Target, the UPF0260 protein YcgN from Gammaproteobacteria: MADTLMSDTPFWQRKTLDEMTDAEWESLCDGCGQCCLHKLMDEDTDEIYFTNVACRQLNIKTCQCRHYERRFEFEPDCIKLTRENLPDFEWLPMTCAYRLLAEGKPLPTWHPLLTGSKAAMHGERISVRHIAVKESEVRDWQDHILNKPSWAE

Starting binder, a 125-residue nanobody: QVQLQESGGGLVQPGGSLRLSCAASGFTVSKLPMGWFRQAPGKEREFVAASSRRGDRTNYADSVKGRFTISTDNAKNTVYLQMNSLNSGDTAVYYCAASTVLTGYTDDEIFWQYWGQGTQVTVSS

Predicted complex (target, then binder):
């Protein structure tokens, strides 16, 4: 009864992160683009600050990587989020599905898996679409530091 | 008081090899992206090589790929540039650099905040 009928339950409610297929894992990303923002380290304190400066491979309008399949060829320091390294990314946004599901929390109501598109995610100011600038616009990195990026703050 | 001091430059024949060293103080080299740039007389400074923090990824200018290798020795807090198959186009002052931008280490100098004084490499035929 339960296991057969529970297959109609959304995969993110019935599976742990480790049980998900690669396609299911990739679909958890809401496309916010926050992981593609450059970060600064204060070498005196080891504090890490987000900036509004987007990786050169990010299409700021769509919040999608221009060369996702080959992203490490164009950006060697690009982040690949895996089930094994997820705990290392405590800076993930409070709205990130990977973080939320790892903490046993539900997806936000605006999440593309629930609404069928990214429109609600953008409308809730989750994405970097309206805050991000290109690397070519940087003159002083200090001008681009975000106050703790809560992606709505 | 971050300081970077290059050494190991000199005169070398075409086809020869040279290893540059960059001793760092005031920070741990594994915490920041590290890189090498070079500047020939009358030219703009150009990117040579970079290593991510922790050293697990590297990036090279097309003109040096396969000939140059960036590496680190964390025990000595030192970054190296091994240069093989040198040619006259490699004649330049070589600068070590460190970046506080953790998620990108690129050929764009705006990403690099700390610089050494440079060491001269001359390839003479």
């Amino acid at each position: 009864m339960a296991d057969t009928l529970m297959s109609d339950t959304p995969f993110w409610q019935r599976k742990t992160l480790d049980e998900m297929t690669d396609a299911e894992w990739e679909s958890l990303c809401d496309g916010c683009g926050q992981c593609c923002l450059h970060k600064l380290m204060d070498e005196d304190t080891d504090e890490i600050y987000f900036t509004n400066v987007a990786c050169r491979q990010l299409n700021i309008k769509t919040c999608q990587c221009r060369h996702y399949e080959r992203r490490f060829e164009f950006e060697p320091d690009c982040i690949k989020l895996t089930r094994e390294n997820l705990p290392d990314f405590e800076w993930l946004p409070m709205t990130c599905a990977y973080r939320l599901l790892a903490e046993g929390k539900p997806l936000p109501t605006w999440h593309p898996l629930l609404t069928g598109s990214k429109a609600a995610m953008h409308g809730e100011r989750i994405s970097v679409r309206h805050i991000a600038v290109k690397e070519s616009e940087v003159r002083d990195w200090q001008d681009h530091i975000l106050n703790k990026p809560s992606w709505a703050e | 008081q971050v300081q970077l001091q290059e050494s190991g430059g000199g005169l070398v024949q075409p086809g020869g090899s040279l290893r540059l060293s960059c001793a760092a103080s005031g920070f741990t080299v594994s915490k920041l992206p590290m890189g090498w740039f070079r500047q020939a007389p009358g030219k703009e400074r150009e990117f040579v090589a970079a290593s991510s923090r922790r050293g697990d990824r590297t990036n090279y200018a097309d003109s040096v790929k396969g000939r140059f290798t960036i590496s680190t020795d964390n025990a000595k807090n030192t970054v190296y540039l091994q240069m093989n198959s040198l040619n006259s186009g490699d004649t330049a002052v070589y600068y070590c650099a460190a970046s506080t931008v953790l998620t990108g280490y690129t050929d764009d100098e705006i990403f690099w905040q700390y610089w050494g004084q440079g060491t001269q490499v001359t390839v003479s035929s």

The site on the target includes the strand residues K39 to D42, D46 and I48, the loop residues H38, E43, R56, E75 to D77, V138 and R139, and the helical E135 and W141. Every structure and binding outcome here is computed, not measured. Numbering runs sequentially along each chain, without an antibody scheme. All changes are in the nanobody, and each variant is compared with the parent, the best design up to that point.

## Variant 1: R53I

R53 in CDR2 only grazes target M41. R53I has no predicted effect on binding. The isoleucine finds no steady partner, and the arginine was probably contributing little.

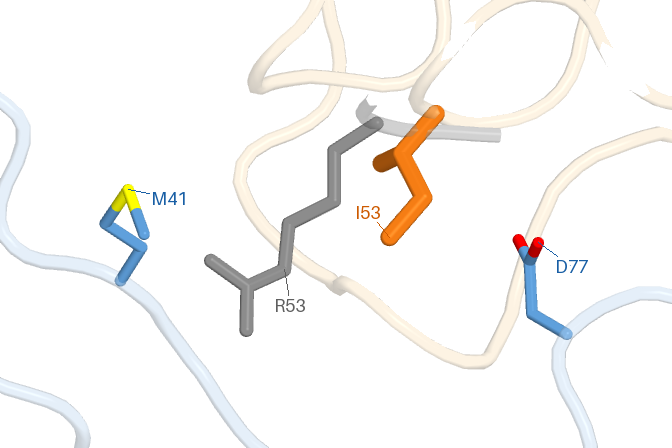
R53I near target M41 and D77, with the old side chain in gray, the new one in orange and target residues in blue. Only one of the repeated predictions is pictured each time, with dashes for its possible hydrogen bonds; a bond that most other predictions lack is treated as absent in the text.

## Variant 2: D108N

D108 in CDR3 sits at the edge of contact with target R56. With D108N applied, binding is presumably maintained. The asparagine makes no lasting contact, so this negative charge looks dispensable.

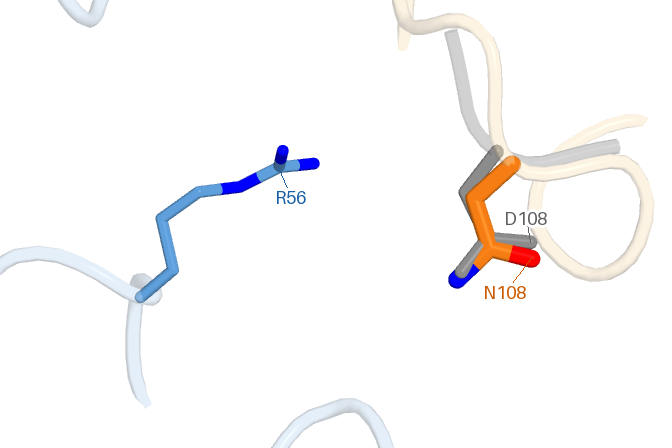
D108N beside target R56.

## Variant 3: N59Y

N59 in CDR2 rests against target P76. For this binder, N59Y is binding-neutral in the model. The tyrosine also lies on P76, while binder R57 gains a salt bridge to target D77 and binder I110 reaches target R139. These extras bring no clear benefit, and the starting design remains the parent.

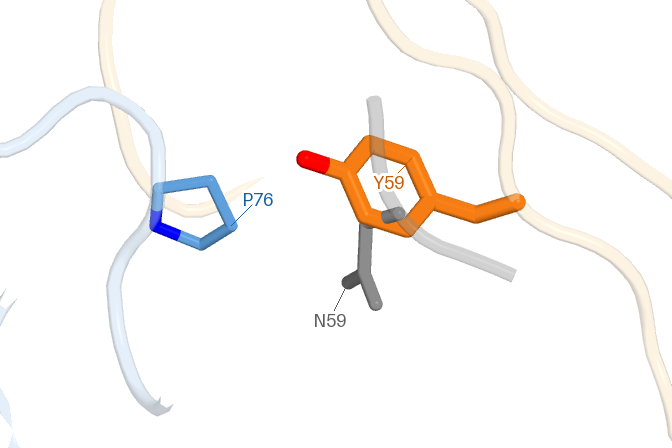
N59Y beside target P76.

## Variant 4: R57P, G104K, D108N

R57 in CDR2 leans on target P76 and hydrogen-bonds to its backbone. In CDR3, G104 skims target H38 and D77, and D108 skims R56. Predicted binding by this variant trails the parent's badly, and no reliable complex emerges. D108N was harmless alone, which points to the other changes: proline cannot supply the arginine's hydrogen bond, and lysine may be too large for the glycine's place.

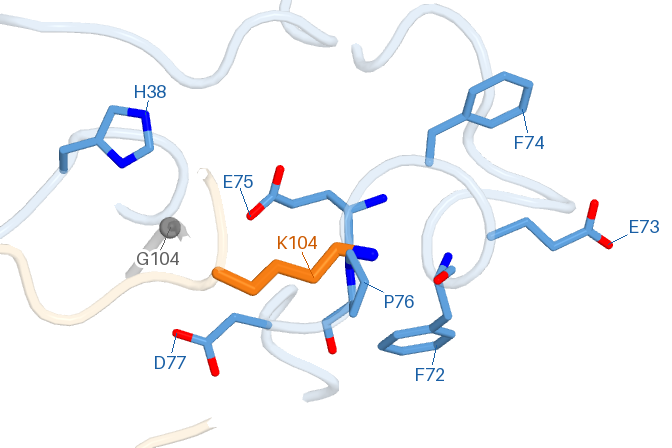
G104K laid onto the parent's pose, near target H38 and F72 to D77.

## Variant 5: T100V

T100 in CDR3 forms a backbone-to-backbone hydrogen bond with target M41. T100V leaves predicted binding about where it was. The similarly shaped valine keeps that bond, which does not involve the threonine hydroxyl.

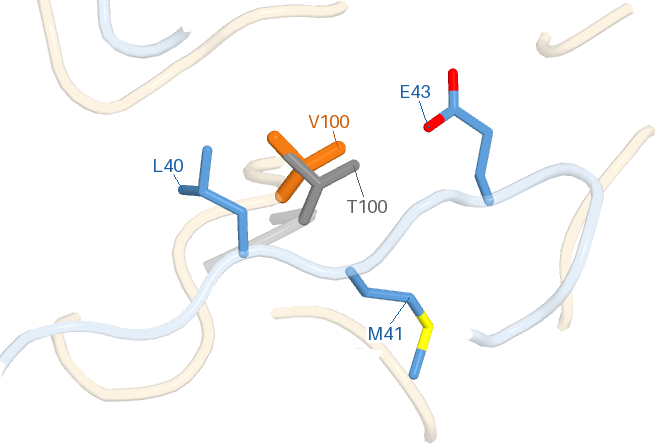
T100V near target L40, M41 and E43.

## Variant 6: Y114K

Y114 in CDR3 lies against target E43 and hydrogen-bonds to it. With Y114K applied, binding is expected to hold steady. The lysine forms a salt bridge with E43, apparently an even trade.

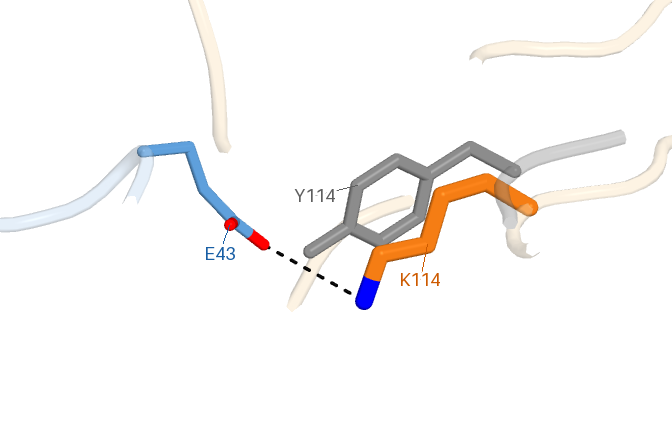
Y114K beside target E43.

## Variant 7: F111P

F111 in CDR3 nestles against target H38, E135 and W141. For this binder, F111P severely hinders predicted binding, leaving no trustworthy pose. Proline removes the aromatic ring and constrains the backbone, and either could be responsible.

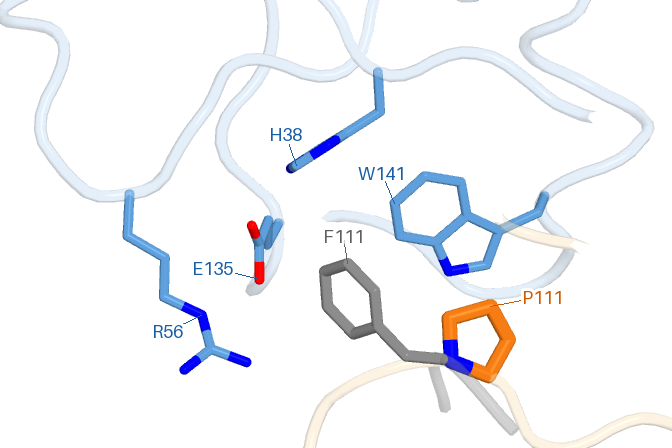
F111P among target H38, R56, E135 and W141.

## Variant 8: T106N, F111G, Y114S

In CDR3, T106 hydrogen-bonds to target R56, F111 meets H38, E135 and W141, and Y114 holds E43. Modelled binding falls far behind the parent's, and the nanobody cannot be placed with confidence. Losing the F111 ring is a plausible cause, though the other changes may share the blame.

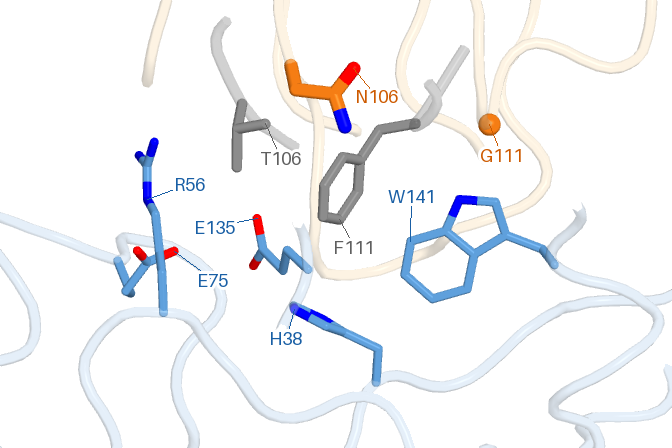
F111G and T106N near target H38, R56, E75, E135 and W141.

## Variant 9: T103Q, Y105T, T106R

In CDR3, T103 hydrogen-bonds to target H38, Y105 covers P76 and D77, and T106 hydrogen-bonds to R56. Together the changes improve predicted binding, making this the new parent.

Q103 hydrogen-bonds through its backbone to target H38, also bonds to K39 and the D77 backbone, and lies against D77 and I79. T105 only brushes R56, F74 and E75, while R106 forms a salt bridge with D77. Longer polar side chains and a positive charge plausibly suit this acidic loop, but no single change can be credited.

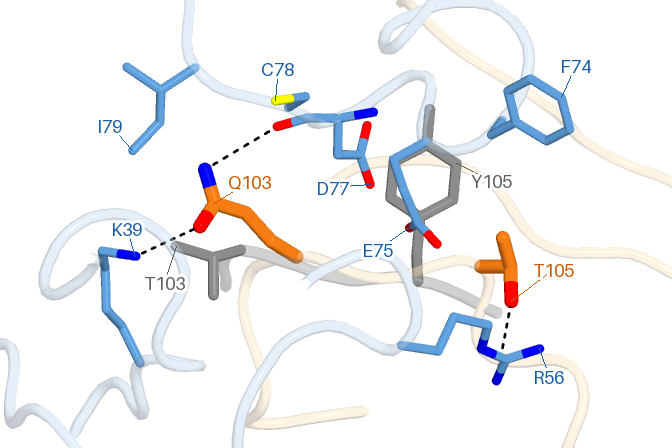
T103Q and Y105T near target K39, R56, F74, E75 and D77 to I79.

## Variant 10: F111R

F111 still sits against target H38, E135 and W141. With F111R applied, binding is presumably much reduced, and no dependable pose appears. Arginine is large and could in principle pair with E135, so the patch seems to need a hydrophobic ring more than mere bulk.

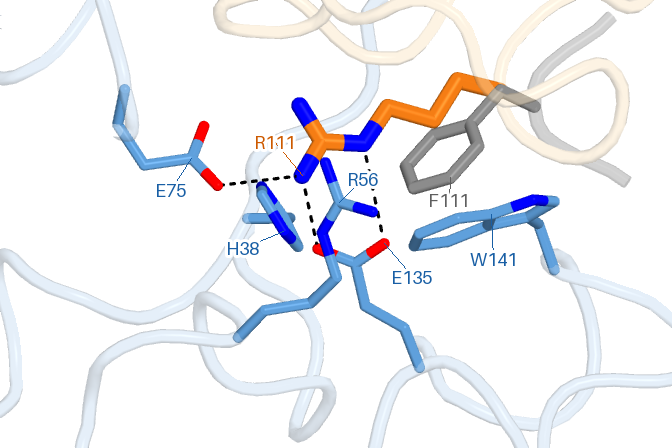
F111R among target H38, R56, E75, E135 and W141.

## Variant 11: K31T

K31 in CDR1 makes a salt bridge with target D46. For this binder, K31T greatly hinders computed binding. The threonine just grazes target M41. It is short and uncharged, and the result suggests that the lost bridge is an important anchor outside CDR3.

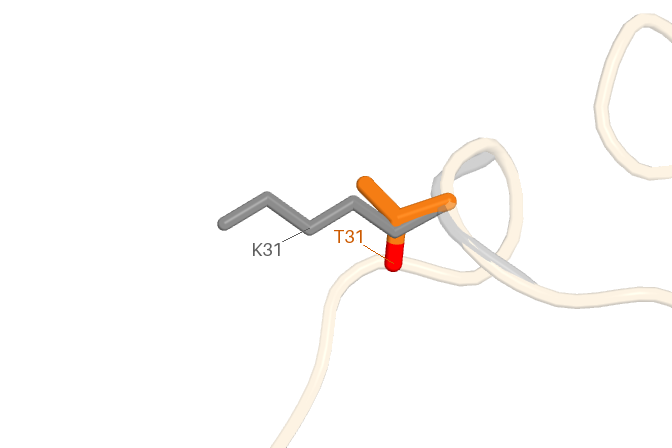
K31T with the parent laid onto the new pose, where no target residue is close enough to draw.

## Variant 12: T105A

T105 makes only glancing contact with target R56, F74 and E75. Predicted binding by the T105A variant surpasses the parent's, so the change is carried forward. The alanine merely brushes target D77, and binder D107 loses its salt bridge to target R56. The contacts do not explain the gain.

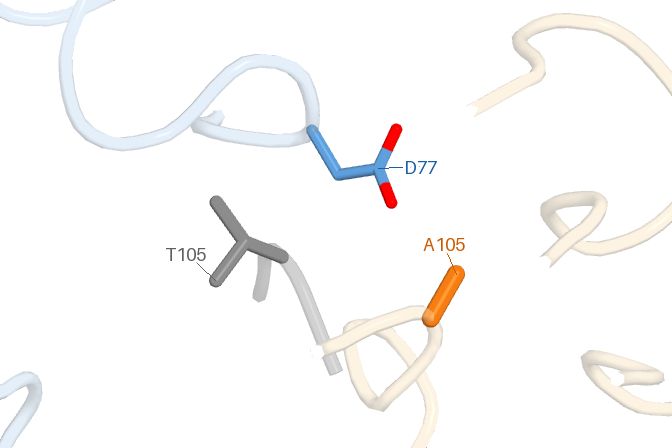
T105A near target D77, with the parent laid onto the new pose.

## Variant 13: T100L, A105L, F111S

T100 pairs with the backbone of target M41, A105 brushes D77, and F111 contacts H38, E135 and W141. This combination sharply weakens predicted binding.

L100 keeps the backbone bond, and L105 settles against target P76 and D77. S111 touches and hydrogen-bonds to W141 but no longer reaches H38 or E135. Elsewhere, binder V2 and F27 lose contact with target E43. F111S is the likeliest culprit, given the earlier results there, although it is not isolated.

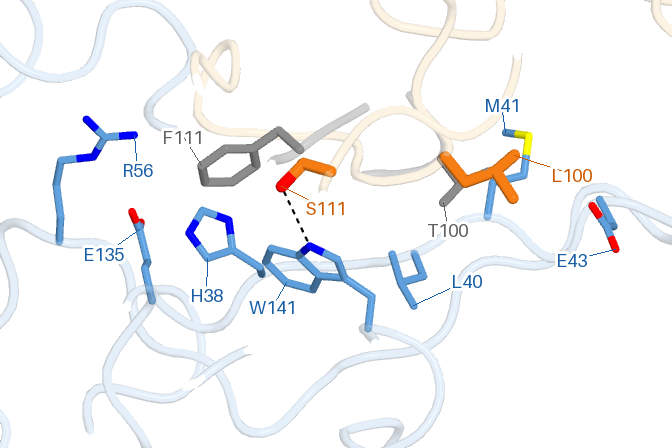
T100L and F111S near target H38, L40, M41, E43, R56, E135 and W141.

## Variant 14: G104T

G104 has no steady target contact in this parent. With G104T applied, binding is presumably reduced. The threonine only skims target E75 and D77, and the parent's salt bridge from binder R57 to D77 disappears. In this particular loop sequence, a branched side chain may disturb the fit around D77.

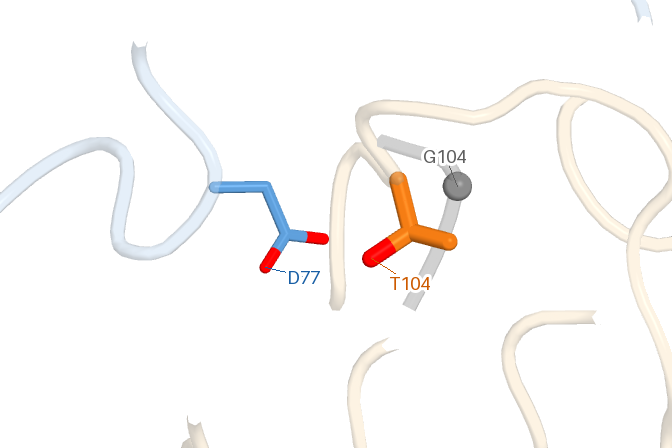
G104T beside target D77.

## Variant 15: R57Y, V101A, R106Y

R57 engages target P76 and bridges to D77. V101 in CDR3 tucks against H38, L40 and W141. R106 now forms salt bridges with E75 and E135, despite lying near the like charge of target R56. For this binder, the changes strongly hinder modelled binding.

Y57 keeps only contact with P76, and A101 hardly reaches K39 and L40. Y106 lies against H38 and R56 and hydrogen-bonds to E75. Lost charge pairing and lost hydrophobic packing could both contribute.

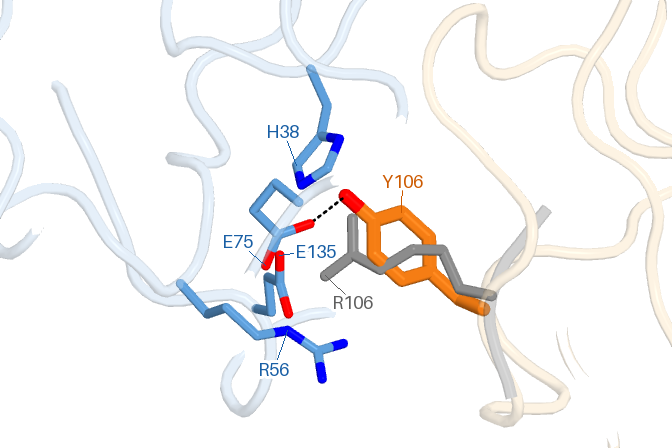
R106Y among target H38, R56, E75 and E135.

## Variant 16: T100K, G104T, A105T

T100 has its backbone bond to target M41, G104 has no steady partner, and A105 brushes D77. Predicted binding by this variant exceeds the parent's, and it becomes the new parent.

K100 keeps the backbone bond, adds another hydrogen bond to the M41 backbone and forms a salt bridge with target E43. T104 skims D77, while T105 hydrogen-bonds to it through both backbone and side chain. Binder Q103 largely lets go of D77, and binder R57 leaves P76.

G104T alone was unfavorable, and alanine previously beat threonine at 105. The lysine may outweigh those costs, or the threonines may work better together. These variants cannot separate the two explanations.

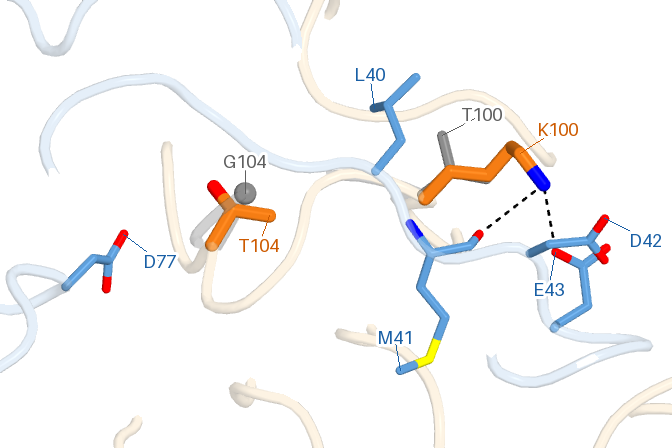
T100K and G104T near target L40 to E43 and D77.

## Variant 17: Q103S, T104G, T105L

Q103 and T104 lightly touch target D77, and T105 hydrogen-bonds to it. These changes weaken predicted binding. S103 hydrogen-bonds to target H38, G104 stays marginal, and L105 rests on D77 without the threonine's bonds. Binder K100 also loses its extra bond to target M41, and binder V2 leaves E43. Putting a greasy side chain against a carboxylate may be part of the cost.

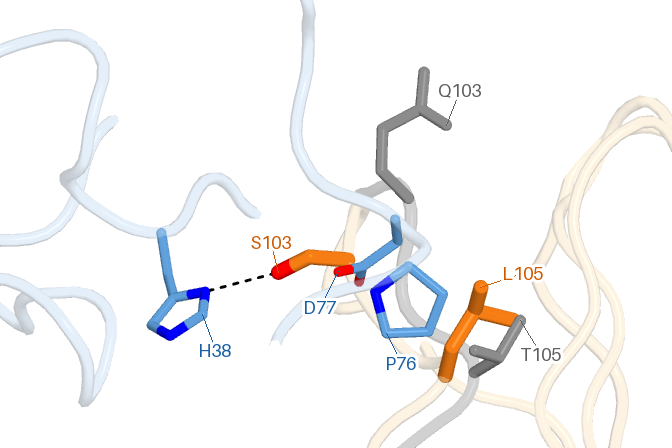
T105L and Q103S near target H38, P76 and D77.

## The final design

Variant 16 is the best overall, with a confidently modelled interface and predicted binding far better than the start's. It carries T100K, T103Q, G104T, Y105T and T106R.

Final sequence: QVQLQESGGGLVQPGGSLRLSCAASGFTVSKLPMGWFRQAPGKEREFVAASSRRGDRTNYADSVKGRFTISTDNAKNTVYLQMNSLNSGDTAVYYCAASKVLQTTRDDEIFWQYWGQGTQVTVSS

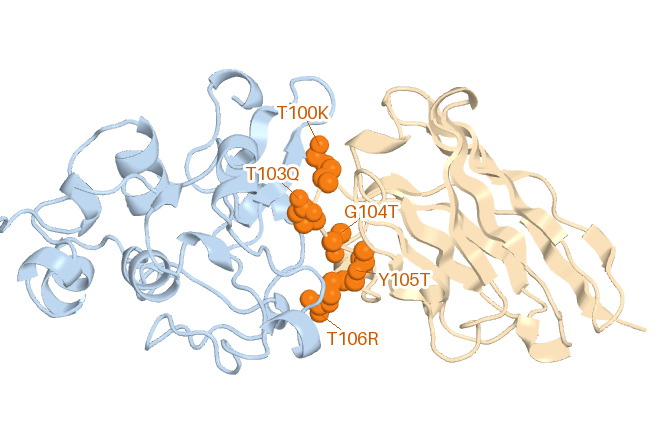
The final complex, with the target in pale blue, the binder in pale orange and side chains that differ from the start as orange spheres.

The predictions favor a hydrophobic CDR3 core: F111 against target H38, E135 and W141, V101 against H38, L40 and W141, L102 against M41 and I48, and I110 against V138 and R139. Binder positions 100 and 102 also pair with the target strand through backbone hydrogen bonds. The evidence is strongest for F111, since every variant replacing it fares far worse. L102 and I110 were never varied.

Around that core, the predictions favor positive charges facing target acids: K31 with D46, R57 with D77, K100 with E43 and R106 with E135. Only the K31 pairing is tested alone. Position 105 does best with something small, alanine or threonine depending on context, and 114 accepts tyrosine or lysine against target E43. Positions 53, 59 and 108 tolerate the single changes tried.

On these predictions, avoid losing the F111 ring or the K31 charge, and be wary of removing the arginines at 57 and 106, shrinking V101 or putting leucine at 105. Judge positions 103 to 105 together with the rest of the loop, since a change that hurts alone can be part of a better combination.